Single-residue edits to a minibinder against a flagellar protein

The target was a flagellar protein from Bacillaceae, or possibly one domain of it: MGELANCPRCNALFMKEFKTICDKCYKEEERDFDTVYQFIRKKENRTSTVDEVVEATGVKRDIIMKFVKEGRLRTSIFSNLTYPCQKCGEPIKEGKICENCTSEINNELKREQEIEEVEKANKIKERKHSTYISEVTSRKNHR

The starting design was a 78-residue minibinder: SASYRERYDFLMQVQRRELRYFLQDVKDLMVAQHGLPESIPDDEIWRLVGESEKSPQLQELFREHRRLMEELRRKYLN

The site combined helical target residues, including Tyr26, Glu30, Phe33, Asp34, Tyr37 and Arg41, with loops bearing Glu17 to Lys19 and Arg74 to Ile77. The starting binder met it through its first helix. All structures and binding effects described here were computed, and experiments would be needed to confirm them. Each step edited the binder and compared the result with the baseline, the best design up to that point.

Step 1. If p.Asp28Ser was made, the binder was predicted to bind far worse. Asp28, in the binder's first helix, had formed a salt bridge with target Arg41, and the serine variant could not be placed reliably on the target. A short, uncharged hydroxyl side chain presumably could not replace that ion pair.

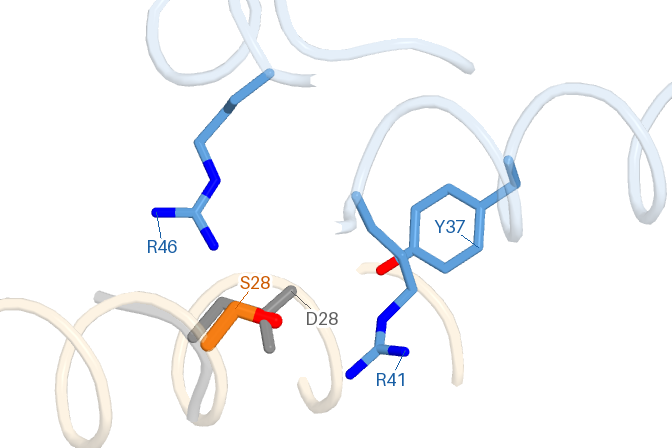
The edit p.Asp28Ser laid onto the earlier pose near target Tyr37, Arg41 and Arg46, with the old side chain gray, the new one orange and target residues blue. These views use one predicted model apiece and draw its polar contacts as dashes; the description keeps to bonds found in a majority of the models.

Step 2. The variant p.Tyr21Phe was computed to be strongly destabilizing for binding. Binder Tyr21, in the first helix, had rested against target Phe33 and Tyr37 and hydrogen-bonded to Asp34, with a backbone hydrogen bond to Tyr37 as well. With phenylalanine, no dependable pose emerged. Since only the hydroxyl was removed, its bond to Asp34 was probably important.

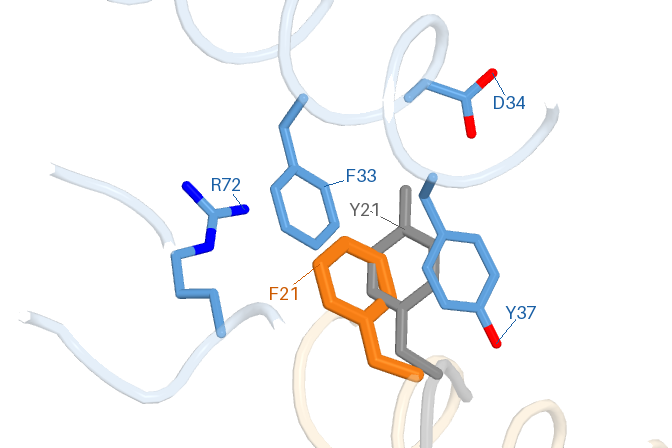
The edit p.Tyr21Phe laid onto the earlier pose beside target Phe33, Asp34 and Tyr37.

Step 3. Carrying p.Ala32Glu, the design was predicted to be a stronger binder than the baseline. Ala32, further along the first helix, had only grazed target Arg46, whereas glutamate had the length and charge to form a salt bridge with it. That pairing plausibly explained the gain, although the pose also shifted. The edit was carried forward.

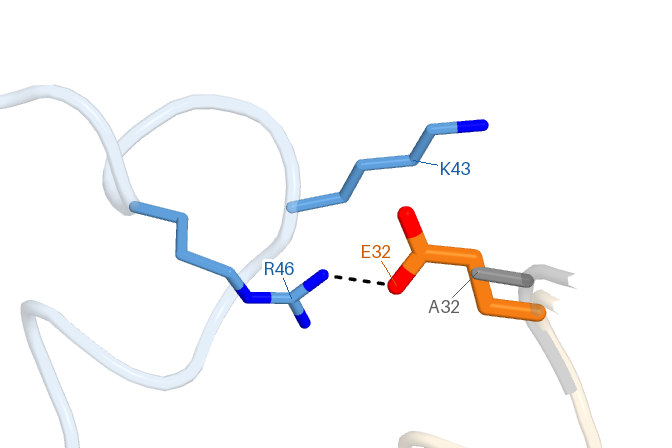
The edit p.Ala32Glu with target Lys43 and Arg46.

Step 4. In terms of predicted binding, p.Asp28Trp was a large setback. The binder's salt bridge to target Arg41 was given up, and the complex had no trustworthy model. An indole can stack against arginine, but here aromatic bulk appeared to be no substitute for a small carboxylate.

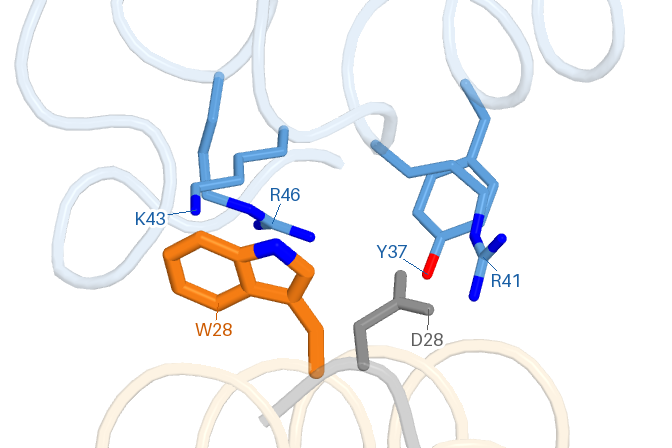
The edit p.Asp28Trp among target Tyr37, Arg41, Lys43 and Arg46.

Step 5. With p.Glu32Arg, the binder was expected to bind far worse. The edit reversed the charge that had paired with target Arg46, and the binding pose became uncertain. Repulsion was the likely cause, consistent with the predicted order at this position: glutamate, then alanine, then arginine.

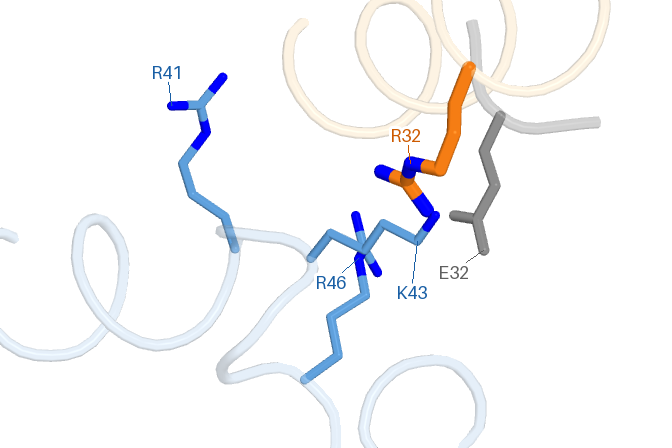
The edit p.Glu32Arg facing target Arg41, Lys43 and Arg46.

Step 6. The computed verdict on p.Asp28Glu was that it strongly destabilized binding. Glutamate kept the charge that binder Asp28 had offered target Arg41 and added only a methylene group, yet it yielded no reliable pose. Together with the serine and tryptophan results, this suggested that the position needed both a negative charge and the short reach of aspartate.

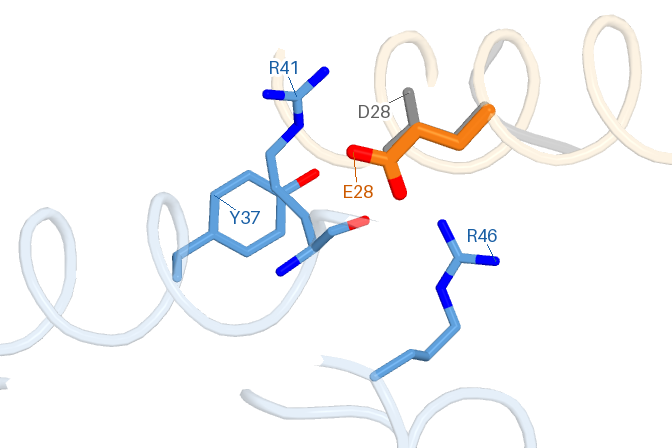
The edit p.Asp28Glu laid onto the earlier pose near target Tyr37, Arg41 and Arg46.

Step 7. Bearing p.Lys54Gln, the design was modelled as a stronger binder than the baseline. Lys54, in a binder loop, had made no lasting contact, while glutamine hydrogen-bonded to target Arg74. A neutral amide probably suited that positive neighbor better than lysine did. Binder Leu11 and Leu72 also settled against target Phe18, and binder Asp25 gained a backbone hydrogen bond to target Tyr37, so the benefit may have been partly indirect. The edit joined Glu32 in the baseline.

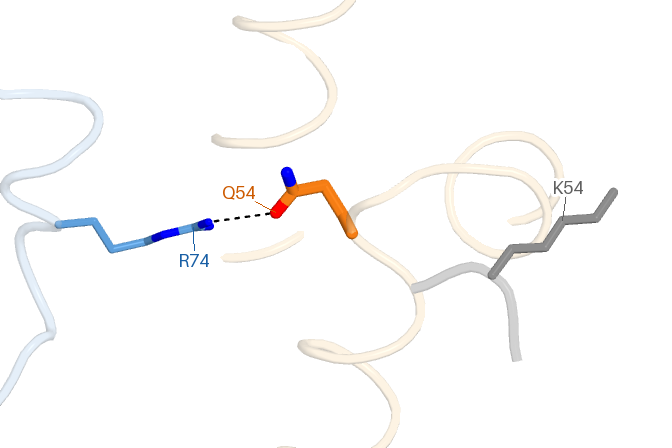
The edit p.Lys54Gln beside target Arg74, with the old binder laid onto the new pose.

Step 8. For predicted binding, p.Met30Phe was neither a gain nor a loss. Neither side chain at this first-helix position made steady contact with the target, so the added ring apparently had nothing to engage. Methionine was retained.

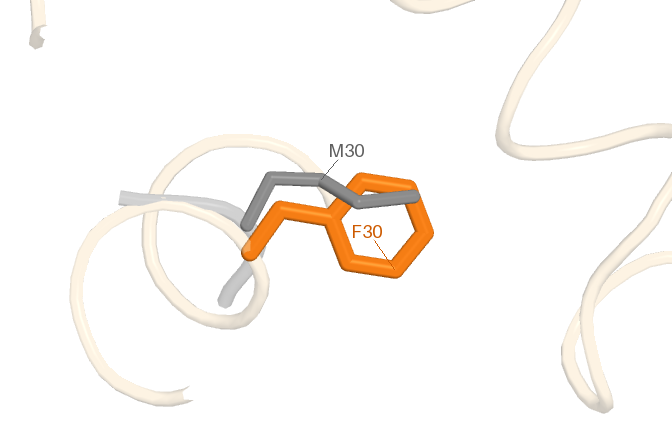
The edit p.Met30Phe, with no target residue close enough to be drawn.

Step 9. If p.Phe10Ile was introduced, the binder was predicted to bind much worse. Phe10, early in the first helix, had lain against target Lys19 and Tyr26, but isoleucine merely brushed Lys19. Packing was also lost between binder Arg17 and target Glu30, and between binder Tyr76 and target Glu17. The shorter, branched side chain seemed unable to cover the surface spanned by the flat ring.

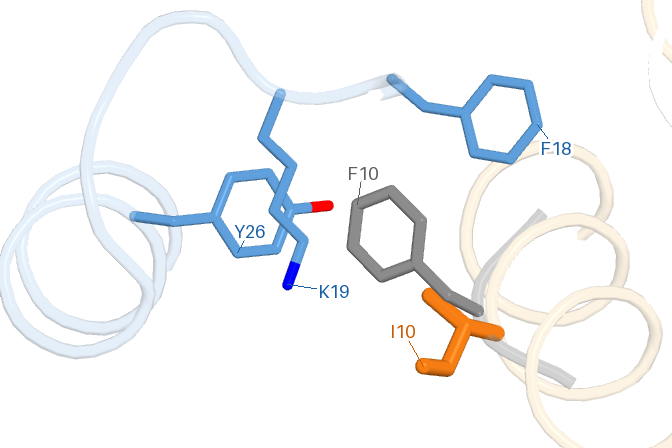
The edit p.Phe10Ile with target Phe18, Lys19 and Tyr26.

Step 10. The variant p.Arg17Trp was computed to be strongly stabilizing for binding, and it became the baseline. Binder Arg17, in the first helix, had packed and formed a salt bridge with target Glu30, which tryptophan scarcely reached. The pose shifted, bringing binder Glu18 against target Arg72. However, binder Glu6 and Glu18 now approached the like charges of target Glu17 and Glu30, respectively. Binder Arg7 also lost its salt bridge to target Glu17, and binder Leu11 and Leu72 left target Phe18. These contacts did not explain so large a gain, which may have come from the overall repositioning.

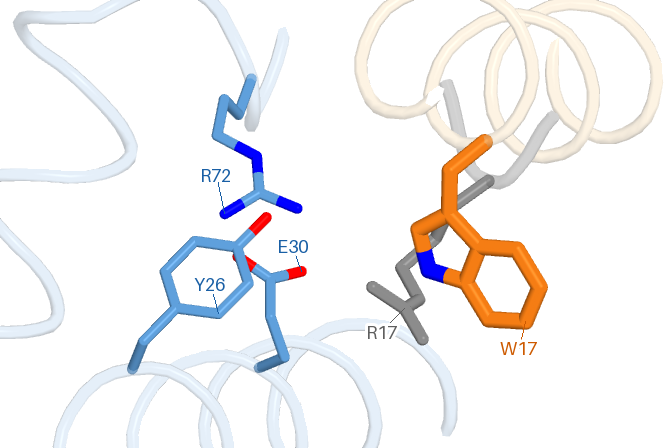
The edit p.Arg17Trp near target Tyr26, Glu30 and Arg72.

Step 11. Carrying p.Glu64Asn, the design was predicted to be a weaker binder than the baseline. Glu64, in the binder's third helix, had packed against target Arg74 and hydrogen-bonded to the backbone of Thr75 and Ser76 and to the Ser76 side chain. Asparagine kept only the packing, probably because it was too short to reach the polar groups. Binder Phe22 also lost contact with target Arg74, and binder Gln57 lost its bond to the target's Ser76 backbone.

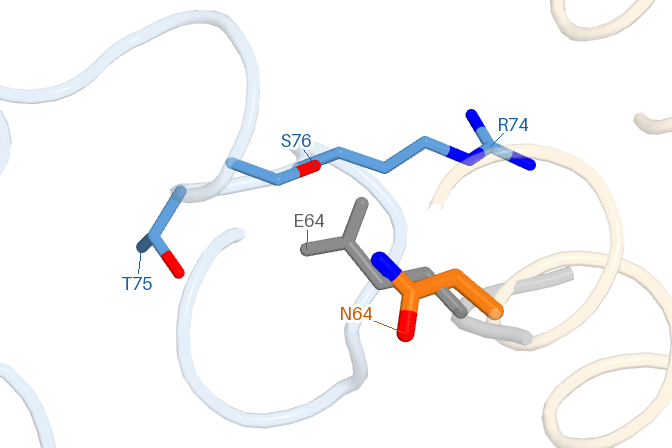
The edit p.Glu64Asn against target Arg74, Thr75 and Ser76.

Step 12. In terms of modelled binding, p.Pro56Ala left matters much as they were. This third-helix position had no regular contact with the target before or after, and any change in backbone flexibility seemed unimportant. The baseline kept its proline.

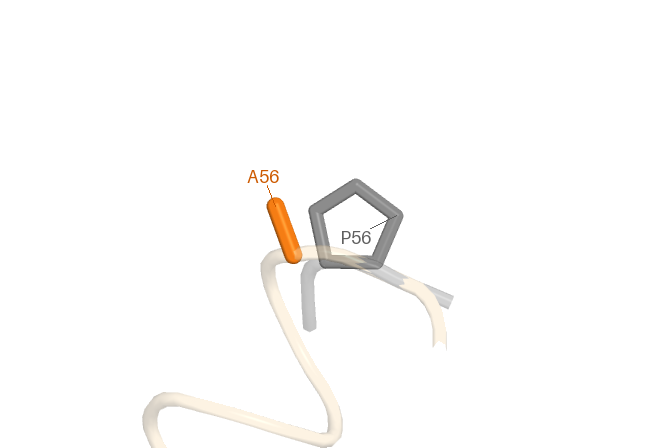
The edit p.Pro56Ala, with no target residue near enough to be shown.

Step 13. With p.Lys75Gln, the binder was expected to bind about equally well. Lys75, late in the third helix, had made only glancing contact with target Glu70, and glutamine was similarly marginal against target Phe18. The positive charge apparently contributed little, and the edit was not adopted.

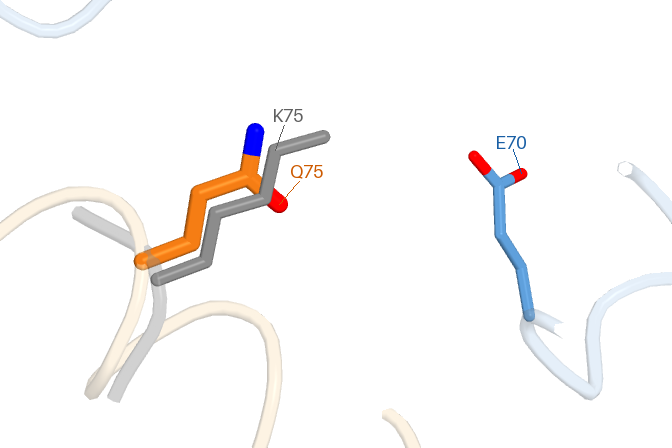
The edit p.Lys75Gln near target Glu70.

Step 14. The variant p.Glu64Arg was predicted to be severely destabilizing for binding. The binder glutamate's hydrogen bonds to target Thr75 and Ser76 were sacrificed, and no credible pose was found. Arginine probably suited this loop poorly because it was longer, donated rather than accepted hydrogen bonds, and brought positive charge toward target Arg74.

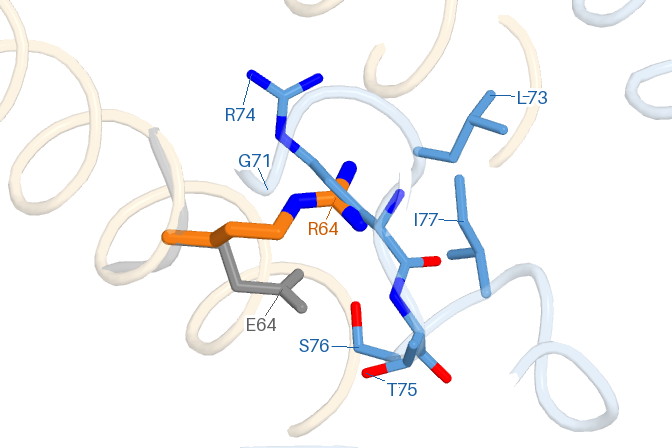
The edit p.Glu64Arg laid onto the earlier pose beside the target stretch including Arg74, Thr75, Ser76 and Ile77.

Step 15. Bearing p.Gln13Glu, the design was computed to bind much like the baseline. Although this position shared the first helix with many interface residues, neither side chain engaged the target consistently. The new charge seemed to find no partner, and glutamine stayed.

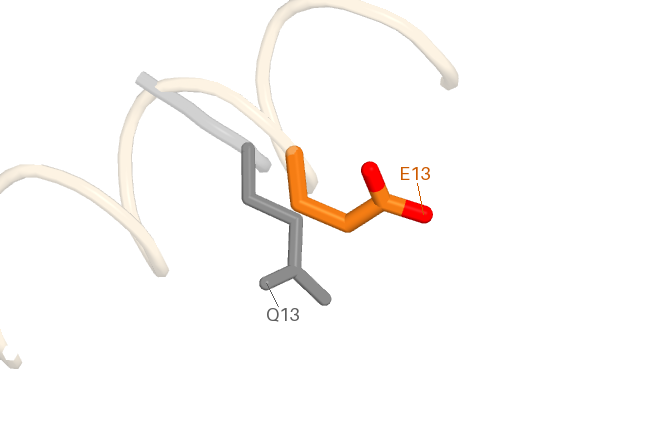
The edit p.Gln13Glu, with no target residue within drawing distance.

Step 16. For predicted binding, p.Gln59Leu was neither an advance nor a retreat. Both side chains at this third-helix position stayed out of sustained contact with the target, so the extra hydrophobicity presumably buried no target surface. The baseline was unchanged.

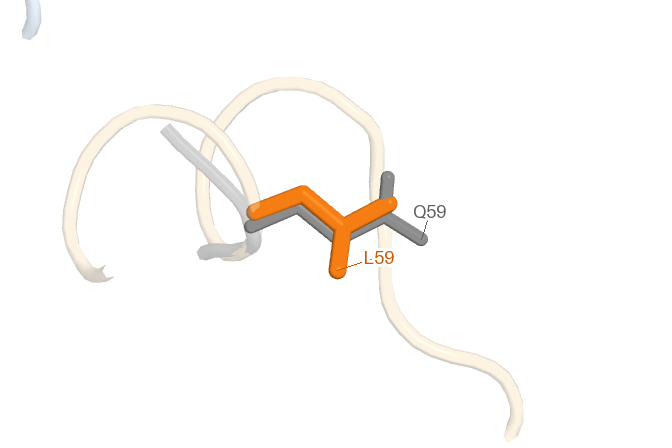
The edit p.Gln59Leu, with no target residue close enough to appear.

Step 17. If p.Leu61Ile was made, the binder was predicted to bind about as well as before. Leu61, in the third helix, had leaned on target Arg74 and Ile77. Isoleucine kept only the Ile77 contact, and binder Gln57 lost its hydrogen bond to the target's Ser76 backbone. Hydrophobic contact with Ile77 may have sufficed, but leucine was retained.

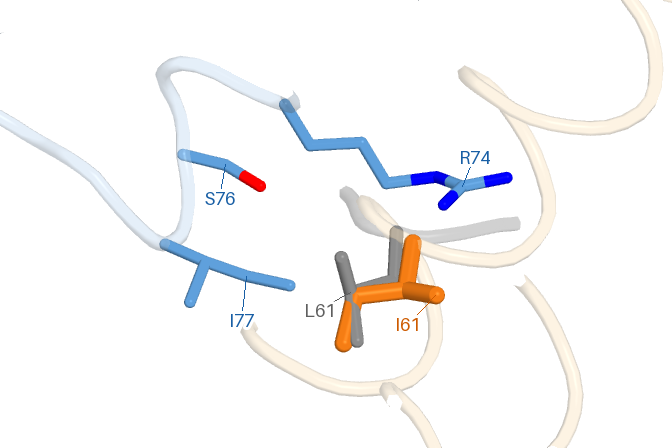
The edit p.Leu61Ile with target Arg74, Ser76 and Ile77.

Step 18. The computed verdict on p.Glu64Gln was neutral for binding, and the edit was not kept. Glutamine preserved the packing on target Arg74 and the hydrogen bond to the Ser76 side chain. The backbone bonds to target Thr75 and Ser76 disappeared, as did contact between binder Leu68 and target Arg72. Set against asparagine and arginine, this suggested that a hydrogen-bond acceptor of the right length mattered more than negative charge.

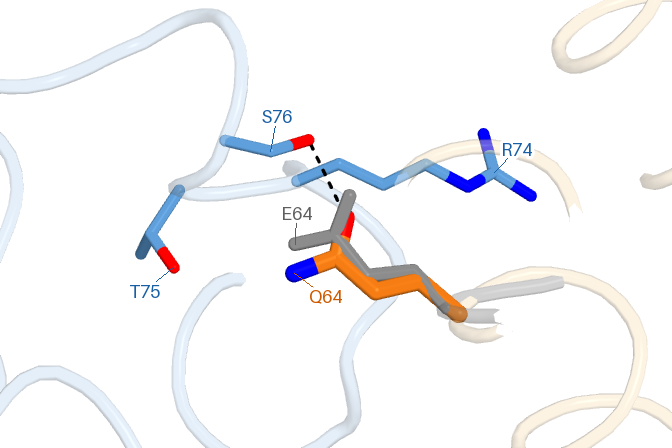
The edit p.Glu64Gln beside target Arg74, Thr75 and Ser76.

The best design overall came from step 10 and combined p.Ala32Glu, p.Lys54Gln and p.Arg17Trp: SASYRERYDFLMQVQRWELRYFLQDVKDLMVEQHGLPESIPDDEIWRLVGESEQSPQLQELFREHRRLMEELRRKYLN

It was predicted to bind far better than the starting design, with a confidently modelled interface. Neither Trp17 nor Gln54 was among its steady contacts with the target, so their roles remained uncertain.

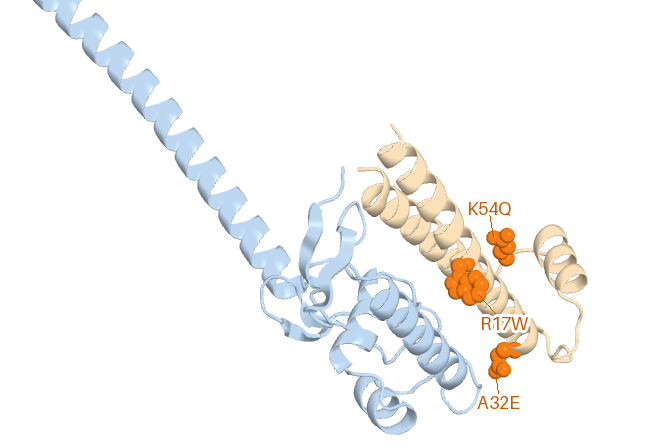
The whole final complex, with the target pale blue, the binder pale orange and side chains that differ from the start as orange spheres.

The predictions favored a binder that met the target's arginines with acidic residues, specifically a short aspartate at position 28 for Arg41 and a glutamate at 32 for Arg46. Binder Glu18 and Asp25 likewise paired with target Arg72 and Arg74, though neither was varied. In the first helix, the models also preferred phenylalanine at 10, against target Phe18, Lys19 and Tyr26, and tyrosine at 21, with its hydroxyl available to target Asp34. Along the target's Arg74 to Ile77 loop, they accepted leucine or isoleucine at binder position 61 and glutamate or glutamine at 64. Tryptophan at 17 and glutamine at 54 were preferred to the original basic residues, while edits at 13, 30, 56, 59 and 75 made little difference. The changes predicted to be best avoided were arginine at 32 or 64, a shorter side chain at 64, loss of the ring at 10 or the hydroxyl at 21, and even a conservative replacement of Asp28.